# Tuning a minibinder against a KTSC domain-containing protein

The target is a KTSC domain-containing protein from Mycobacteriaceae.

Target sequence: MKFDDTYFSKEDRYSLGVESTSGRYYASIPVSNGIVDYEEYYELSPAQYREFLADSTAALAFIEACRRHECDGLLLQQPGSNRGTPV

Starting binder: SLLRRLFLRKEKVRFFKSVVSLFDQHPEPEQVIEALERSLERNPDVKQLFKDILEEFSLDEVEETIRNASGGNEEITSVIMDYVEEFLRNQ

Folding the sequences together gives this model.
């Protein structure tokens, strides 16, 4: 998989982008396992991607649900045994 | 400095167990290395810890720690050691 960010929100700490191997859209958030920070990537539909580019309030609501682990079914990479927490 | 070495030995093990654990969820090794590099860039305290570990311990000691953390996985060990050596060359 190759993740290409198209939008970055510094204030709300998330990205939007395209996974260029499959063409799937995503939203991503930084997480930390106590030492290493990495990104968790959540699949978006094309409609969601367009919506979140145009409406940061809608994007943030989705991101906050991801931070609460309410969107794990959308993860493009399954979490491992030492899953990070949102930072 | 015996106290510093004892402290850093525990931190060394914790550090590399954390890095190795990322291979469970990132199918390509370069994704793990990119995550490590970004983490060091974004977190000066983590970067300093990494530098302190590499100052205190030899490359052989670091490699043994990584090998143990990975359960003897030579590919994971080699990928991480390549980054450690590259990091040291760029300091």
């Amino acid at each position: 998989m190759k993740f290409d960010d198209t939008y970055f929100s510094k204030e709300d700490r998330y990205s939007l982008g395209v996974e260029s191997t499959s063409g799937r859209y995503y939203a991503s958030i930084p997480v930390s396992n106590g030492i290493v920070d990495y990104e968790e990537y959540y699949e978006l539909s094309p409609a969601q991607y367009r919506e979140f580019l145009a409406d940061s309030t809608a994007a943030l609501a989705f991101i906050e649900a991801c931070r609460r682990h309410e969107c794990d079914g959308l993860l493009l990479q399954q979490p491992g045994s030492n899953r990070g927490t949102p930072v | 400095s015996l106290l510093r070495r004892l402290f850093l030995r525990k931190e060394k093990v914790r550090f590399f167990k954390s890095v190795v654990s990322l291979f469970d969820q990132h199918p390509e090794p370069e994704q793990v290395i990119e995550a490590l590099e970004r983490s060091l860039e974004r977190n000066p305290d983590v970067k300093q810890l990494f530098k302190d570990i590499l100052e205190e311990f030899s490359l052989d000691e670091v490699e043994e720690t990584i090998r143990n953390a990975s359960g003897g996985n030579e590919e994971i060990t080699s990928v991480i050691m390549d980054y450690v050596e590259e990091f040291l060359r760029n300091q």

All structures and outcomes here are computed predictions, not experimental measurements.

1. What does R14→L do to binding? It is predicted to impair it. In the starting design, our first reference, R14 sits on the binder's first helix and rests against target I35. Leucine might seem a natural partner for isoleucine, yet the variant cannot be placed on the target with confidence. Arginine's reach or charge may matter in a way this contact does not reveal, and the substitution is dropped.

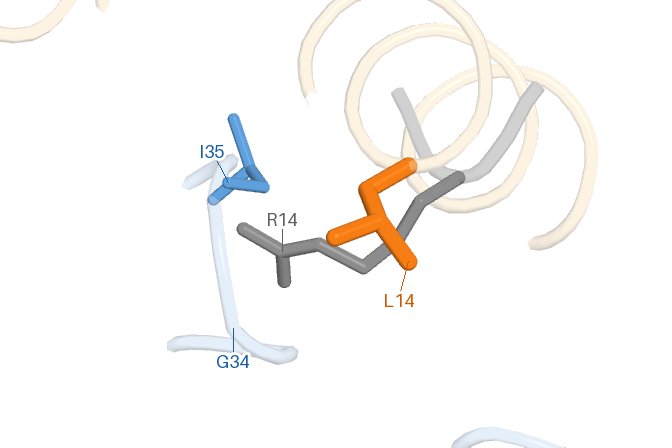
R14→L near target G34 and I35, with the old side chain in gray, the new one in orange and target residues in blue. Dashes in these pictures mark polar contacts in a single prediction; the description keeps to bonds found in a majority of the models.

2. Which way do F15→L, Q25→N and S39→V together shift affinity? Sharply downward, by prediction. On the first helix, binder F15 touches target I35, while Q25 lies against target Y38 and P79 and hydrogen-bonds to Y38 and the G80 backbone. On the second helix, S39 hydrogen-bonds to the target backbone at I35 and D37. Valine has no hydroxyl to offer there, a plausible cost, but the variant has no reliable pose and no single substitution can be blamed. The reference stands.

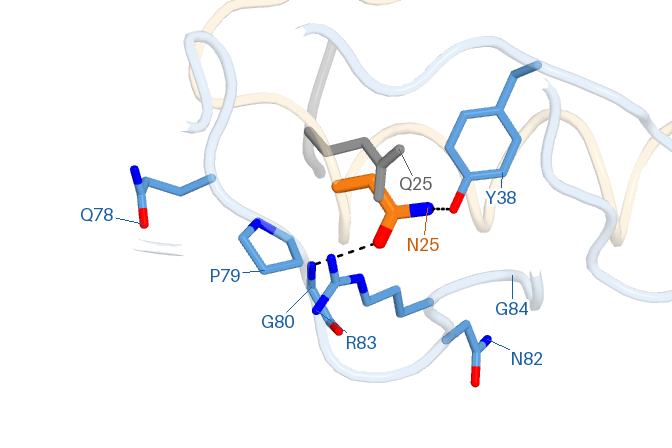
Q25→N with target Y38, P79, G80, N82 and their neighbors.

3. What is the verdict on S18→E, L22→E and A35→G? Detrimental to predicted binding. Binder S18 hydrogen-bonds to target N33, L22 leans on target V36 and Y38, and A35, on the second helix, only grazes the target. The new contacts are uncertain. The glutamates would bring charge to a largely nonpolar patch near the target's acidic D37, and glycine tends to loosen helices, so any of them could contribute. None is kept.

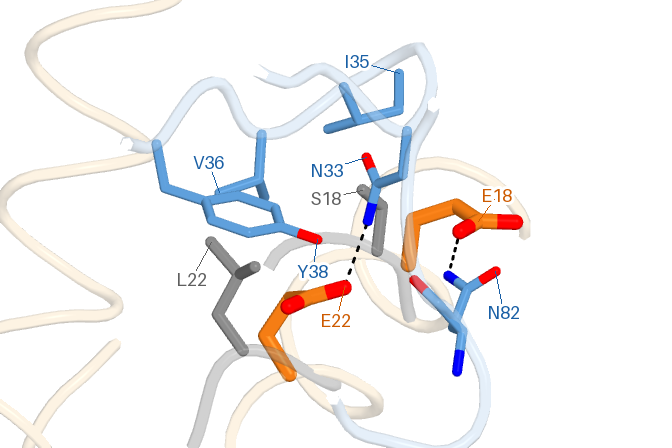
S18→E and L22→E with target N33, I35, V36, Y38 and N82.

4. Does combining S21→A, Q31→L and A35→Q hurt binding? No, it is predicted to help, and this variant becomes the reference. Where alanine hardly reached, binder Q35 lies against target strand residues Y38 and E39 and hydrogen-bonds to the E39 backbone and to Y41. Binder L31 trades hydrogen bonds with target Q77 and the M1 backbone for contact with F3, while A21 gives up a hydrogen bond to target N82. Nearby, binder S18 shifts its hydrogen bonding from target N33 to the I35 backbone, and target V36 gains contact with binder F15 while losing it with L22. The longer, polar Q35 is an attractive explanation, though this trial does not isolate it.

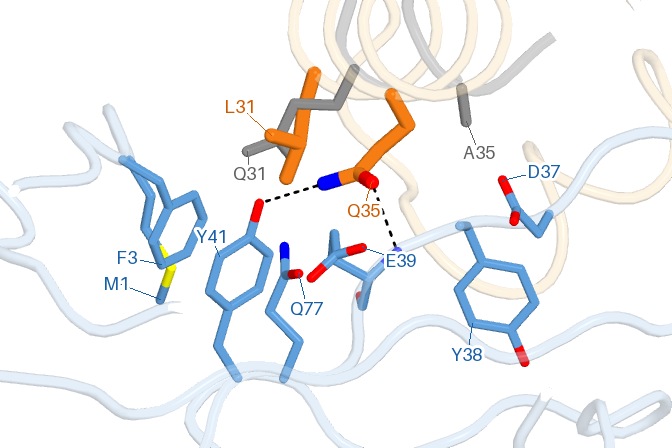
A35→Q and Q31→L with target M1, F3, Y38, E39, Y41 and Q77.

5. With Q35→H, does the binder become less sticky toward the target? Yes, it is predicted to be far less sticky, so Q35 stays. The glutamine hydrogen-bonds to target Y41 and the E39 backbone, whereas the histidine variant finds no convincing placement. Histidine can form hydrogen bonds too, but its rigid ring probably cannot match the reach and geometry of the flexible amide.

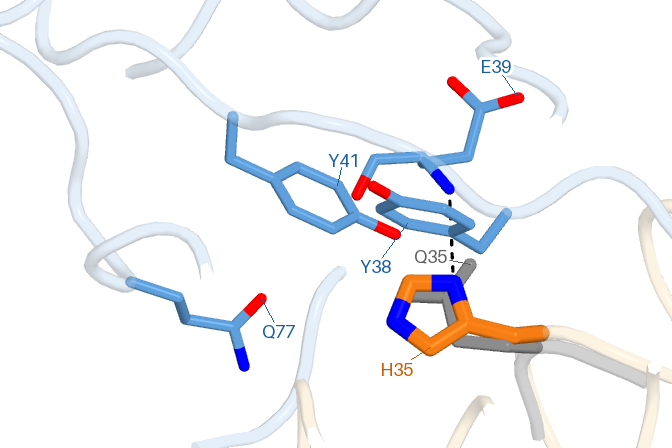
Q35→H with target Y38, E39, Y41 and Q77.

6. What are E11→I, F15→H and V46→F likely to do to binding? The prediction is that they greatly diminish it. All three binder positions surround target I35: E11 just brushes it, F15 covers it along with V36, and V46 meets it from the third helix. A more polar ring at 15 or extra bulk at 46 could spoil that fit, but the effects cannot be separated and the new pose is unreliable. The reference is unchanged.

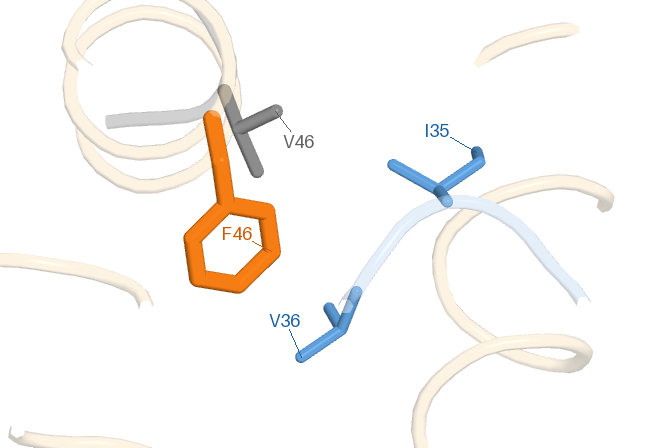
V46→F with target I35 and V36, the variant overlaid on the reference pose.

7. Briefly, how does R38→E affect binding? It severely impairs predicted binding and is discarded. From the binder's second helix, R38 forms salt bridges with target D5 and E39 and a hydrogen bond with S15. The variant yields no trustworthy complex, most likely because glutamate turns attraction to this acidic patch into repulsion.

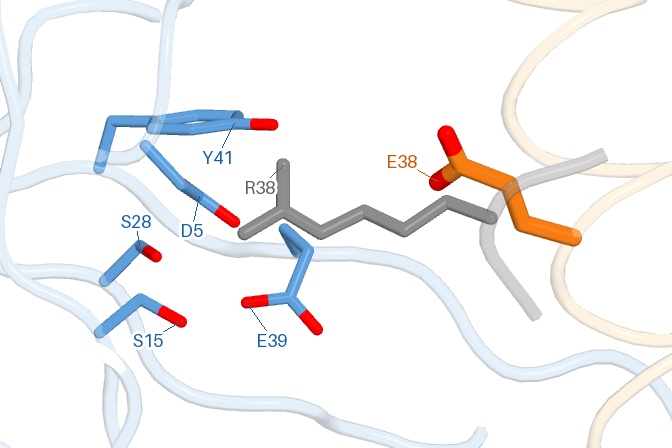
R38→E with target D5, S15, S28, E39 and Y41.

8. In which direction does R14→F move affinity? Predicted affinity falls steeply. Binder R14 still rests on target I35, and with phenylalanine there is no dependable pose to inspect. Both leucine and phenylalanine have now lost to arginine, suggesting that a hydrophobic side chain alone is not enough here, though the contacts do not say why. R14 is retained.

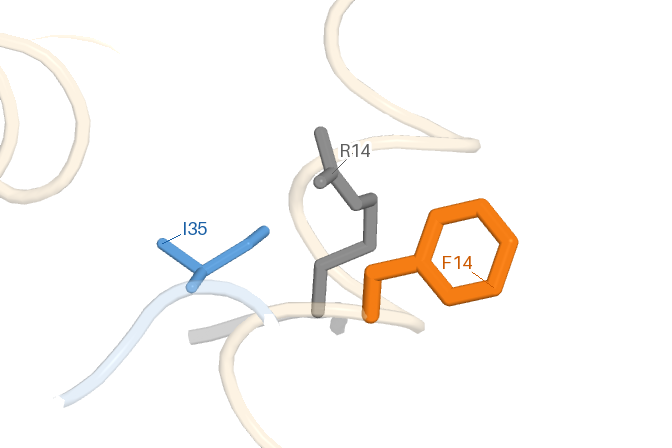
R14→F beside target I35.

9. What is the verdict on L22→P? Highly detrimental, according to the prediction. Binder L22 sits within the first helix and presses against target Y38. Proline lacks the backbone NH that a helix needs, so it probably distorts this stretch as well as removing leucine's nonpolar surface. No clear binding arrangement emerges, and leucine stays.

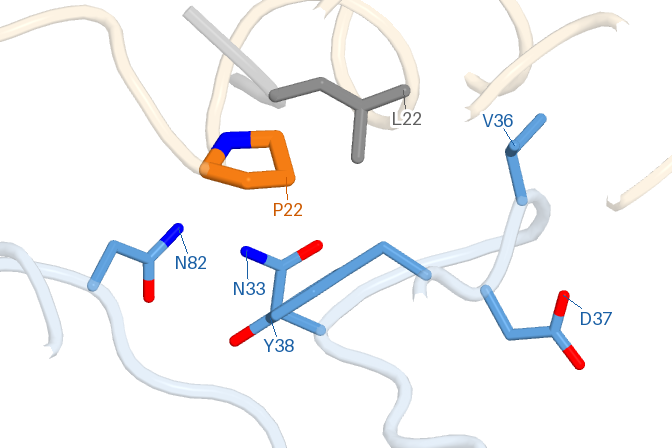
L22→P overlaid on the reference pose, with target N33, V36, D37, Y38 and N82.

10. Does R42→S hurt binding? Yes, it is expected to hurt badly. One helical turn beyond R38, binder R42 makes a salt bridge with target D5, lies against F8 and hydrogen-bonds to S15. Serine is uncharged and presumably too short to take over these jobs. The variant's contacts cannot be assigned reliably, and the reference holds.

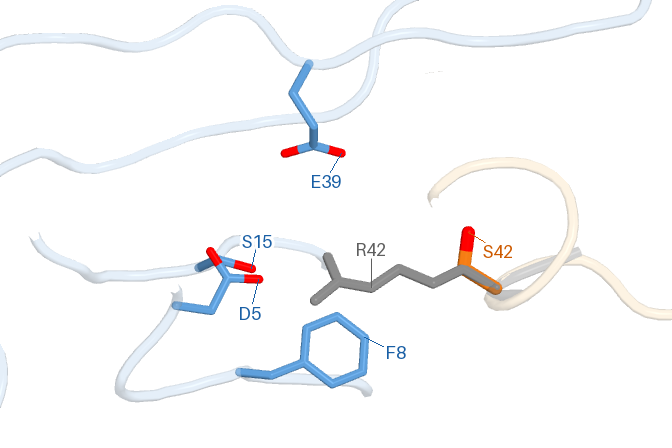
R42→S overlaid on the reference pose, with target D5, F8, S15 and E39.

11. Is the binder less sticky with R38→G? Yes, much less in the prediction. The salt bridges to target D5 and E39 and the hydrogen bond to S15 disappear, and glycine makes no consistent contact in their place. The first helix feels the change too: binder F15 loses target V36, while binder S18 stops packing against target G34 and I35 and bonds to N33 again. Since removing the charge and reversing it both do harm, arginine's own interactions appear valuable, although glycine may also weaken the helix. R38 remains.

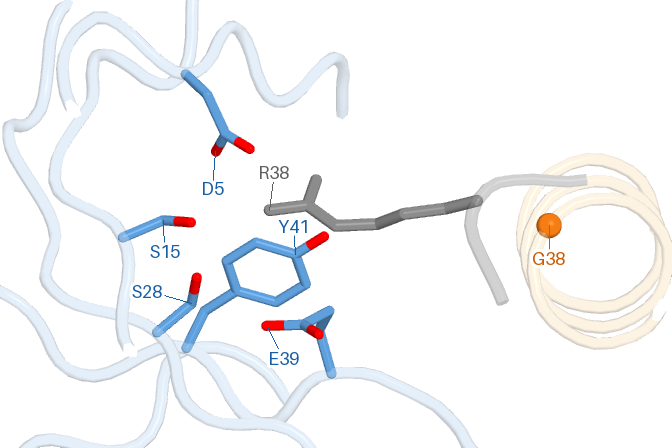
R38→G with target D5, S15, S28, E39 and Y41.

12. What is Q25→N alone likely to do to binding? It is predicted to enhance it, and the variant becomes the reference. In the previous reference, binder Q25 touches target Y38 and G80 and hydrogen-bonds to the backbone of G80 and N82. Asparagine gives up the packing against G80 but keeps the rest and adds a hydrogen bond to Y38. Being one carbon shorter seems to place the amide better. This substitution was also part of the losing set in trial 2, a reminder that a group's result need not apply to each member.

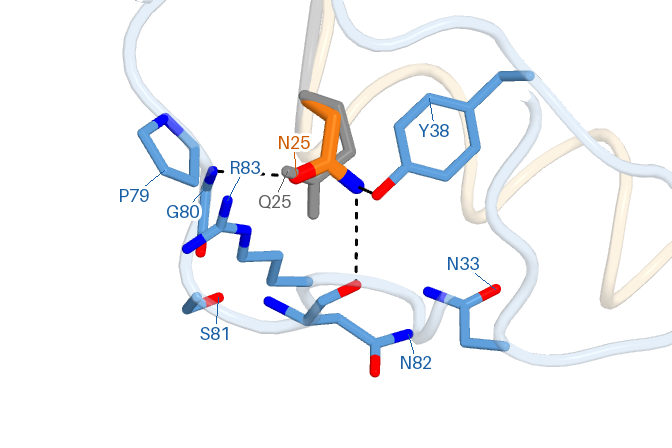
Q25→N with target Y38, P79, G80, S81, N82 and nearby residues.

13. With N25 in place, what does Q35→H do to binding? It strongly impairs predicted binding, as in trial 5. Binder Q35 still lies along target Y38 and E39 and bonds to Y41 and the E39 backbone, and histidine again leaves the pose unresolved. The gain at position 25 apparently does not ease the need for glutamine, which is kept.

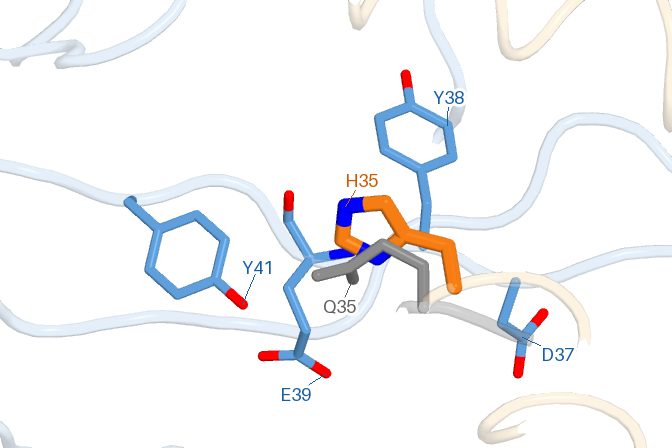
Q35→H with target D37, Y38, E39 and Y41.

14. Which way does R42→I shift affinity? Far downward, by prediction. Isoleucine could in principle offer nonpolar surface to target F8, but it cannot replace arginine's salt bridge with D5 or hydrogen bond with S15, and no credible complex results. With serine also losing here, the position seems to call for length and positive charge. The reference keeps R42.

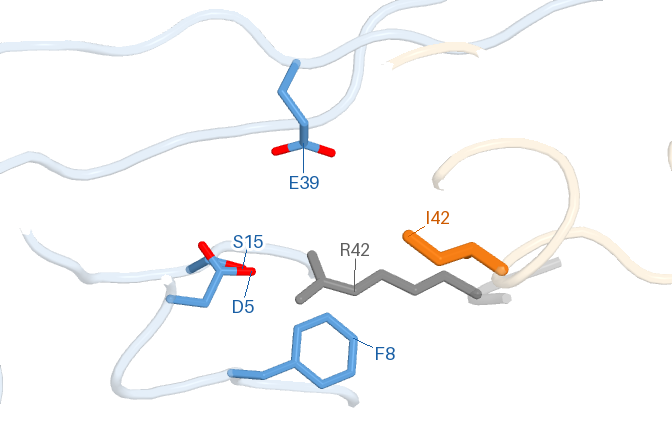
R42→I with target D5, F8, S15 and E39.

15. What is the verdict on L31→E? Beneficial for predicted binding, making this the new reference. Binder L31, early in the second helix, rests against target M1 and F3. Glutamate gives up that packing and hydrogen-bonds to target Q77, a partner of the original Q31. A polar contact may therefore suit this spot better than a greasy one, and leucine may have been only a passenger in trial 4.

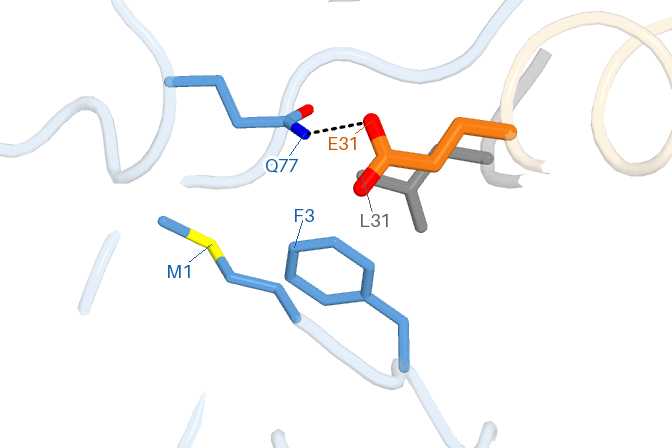
L31→E with target M1, F3 and Q77.

16. Do S18→I, A21→L and H26→W together hurt binding? Yes, the predicted loss is large. Binder S18 nestles against target G34, I35 and V36, hydrogen-bonding to the backbone of I35 and V36. Binder A21 skims target N33 and N82, and H26, in the loop after the first helix, touches target Y38. Every substitution adds bulk, and isoleucine also removes serine's hydroxyl. Crowding is a reasonable guess, but the pose is too uncertain to confirm it, and none of them is carried forward.

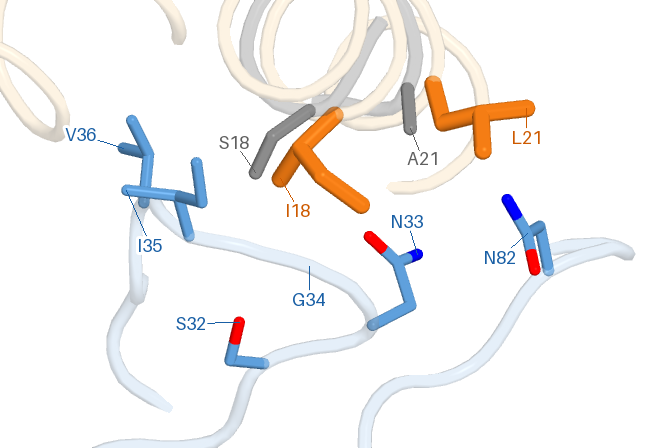
S18→I and A21→L overlaid on the reference pose, with target S32 through V36 and N82.

The best design is the one from trial 15. It carries S21→A, Q25→N, Q31→E and A35→Q relative to the start, has a confidently modelled interface, and is predicted to bind far better than the starting binder.

Final binder: SLLRRLFLRKEKVRFFKSVVALFDNHPEPEEVIEQLERSLERNPDVKQLFKDILEEFSLDEVEETIRNASGGNEEITSVIMDYVEEFLRNQ

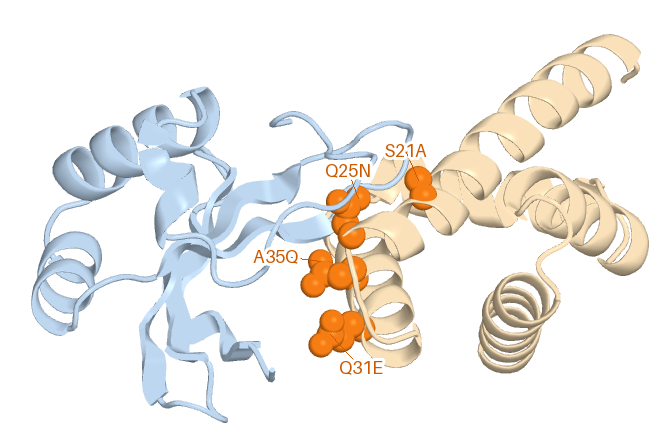
The whole final complex, with the target in pale blue, the binder in pale orange and side chains that differ from the start as orange spheres.

What does this target want from a binder? The predictions favor long, positively charged side chains facing its acidic patch. Binder R38 pairs with target D5 and E39, binder R42 pairs with D5 and covers F8, and both reach target S15. They also favor nonpolar surface around target I35 and V36, supplied by binder R14, F15, L36, V46 and L49, with the small S18 bonding to that loop's backbone. Binder L22 and H26 provide packing against target Y38.

Around these anchors, the predictions favor polar side chains of well-matched length: glutamine at 35 for target Y41 and the E39 backbone, asparagine at 25 for target Y38 and the backbone of G80 and N82, and glutamate over leucine at 31 for target Q77. Binder S39 and N43 add hydrogen bonds to target D37, though neither is tested alone.

The predictions argue against giving up arginine at 38 or 42, placing histidine at 35, swapping R14 for leucine or phenylalanine, and putting proline in the helix at 22. Added bulk or negative charge beside the target's I35 loop also looks unfavorable, but that warning rests mainly on combined substitutions and is less certain.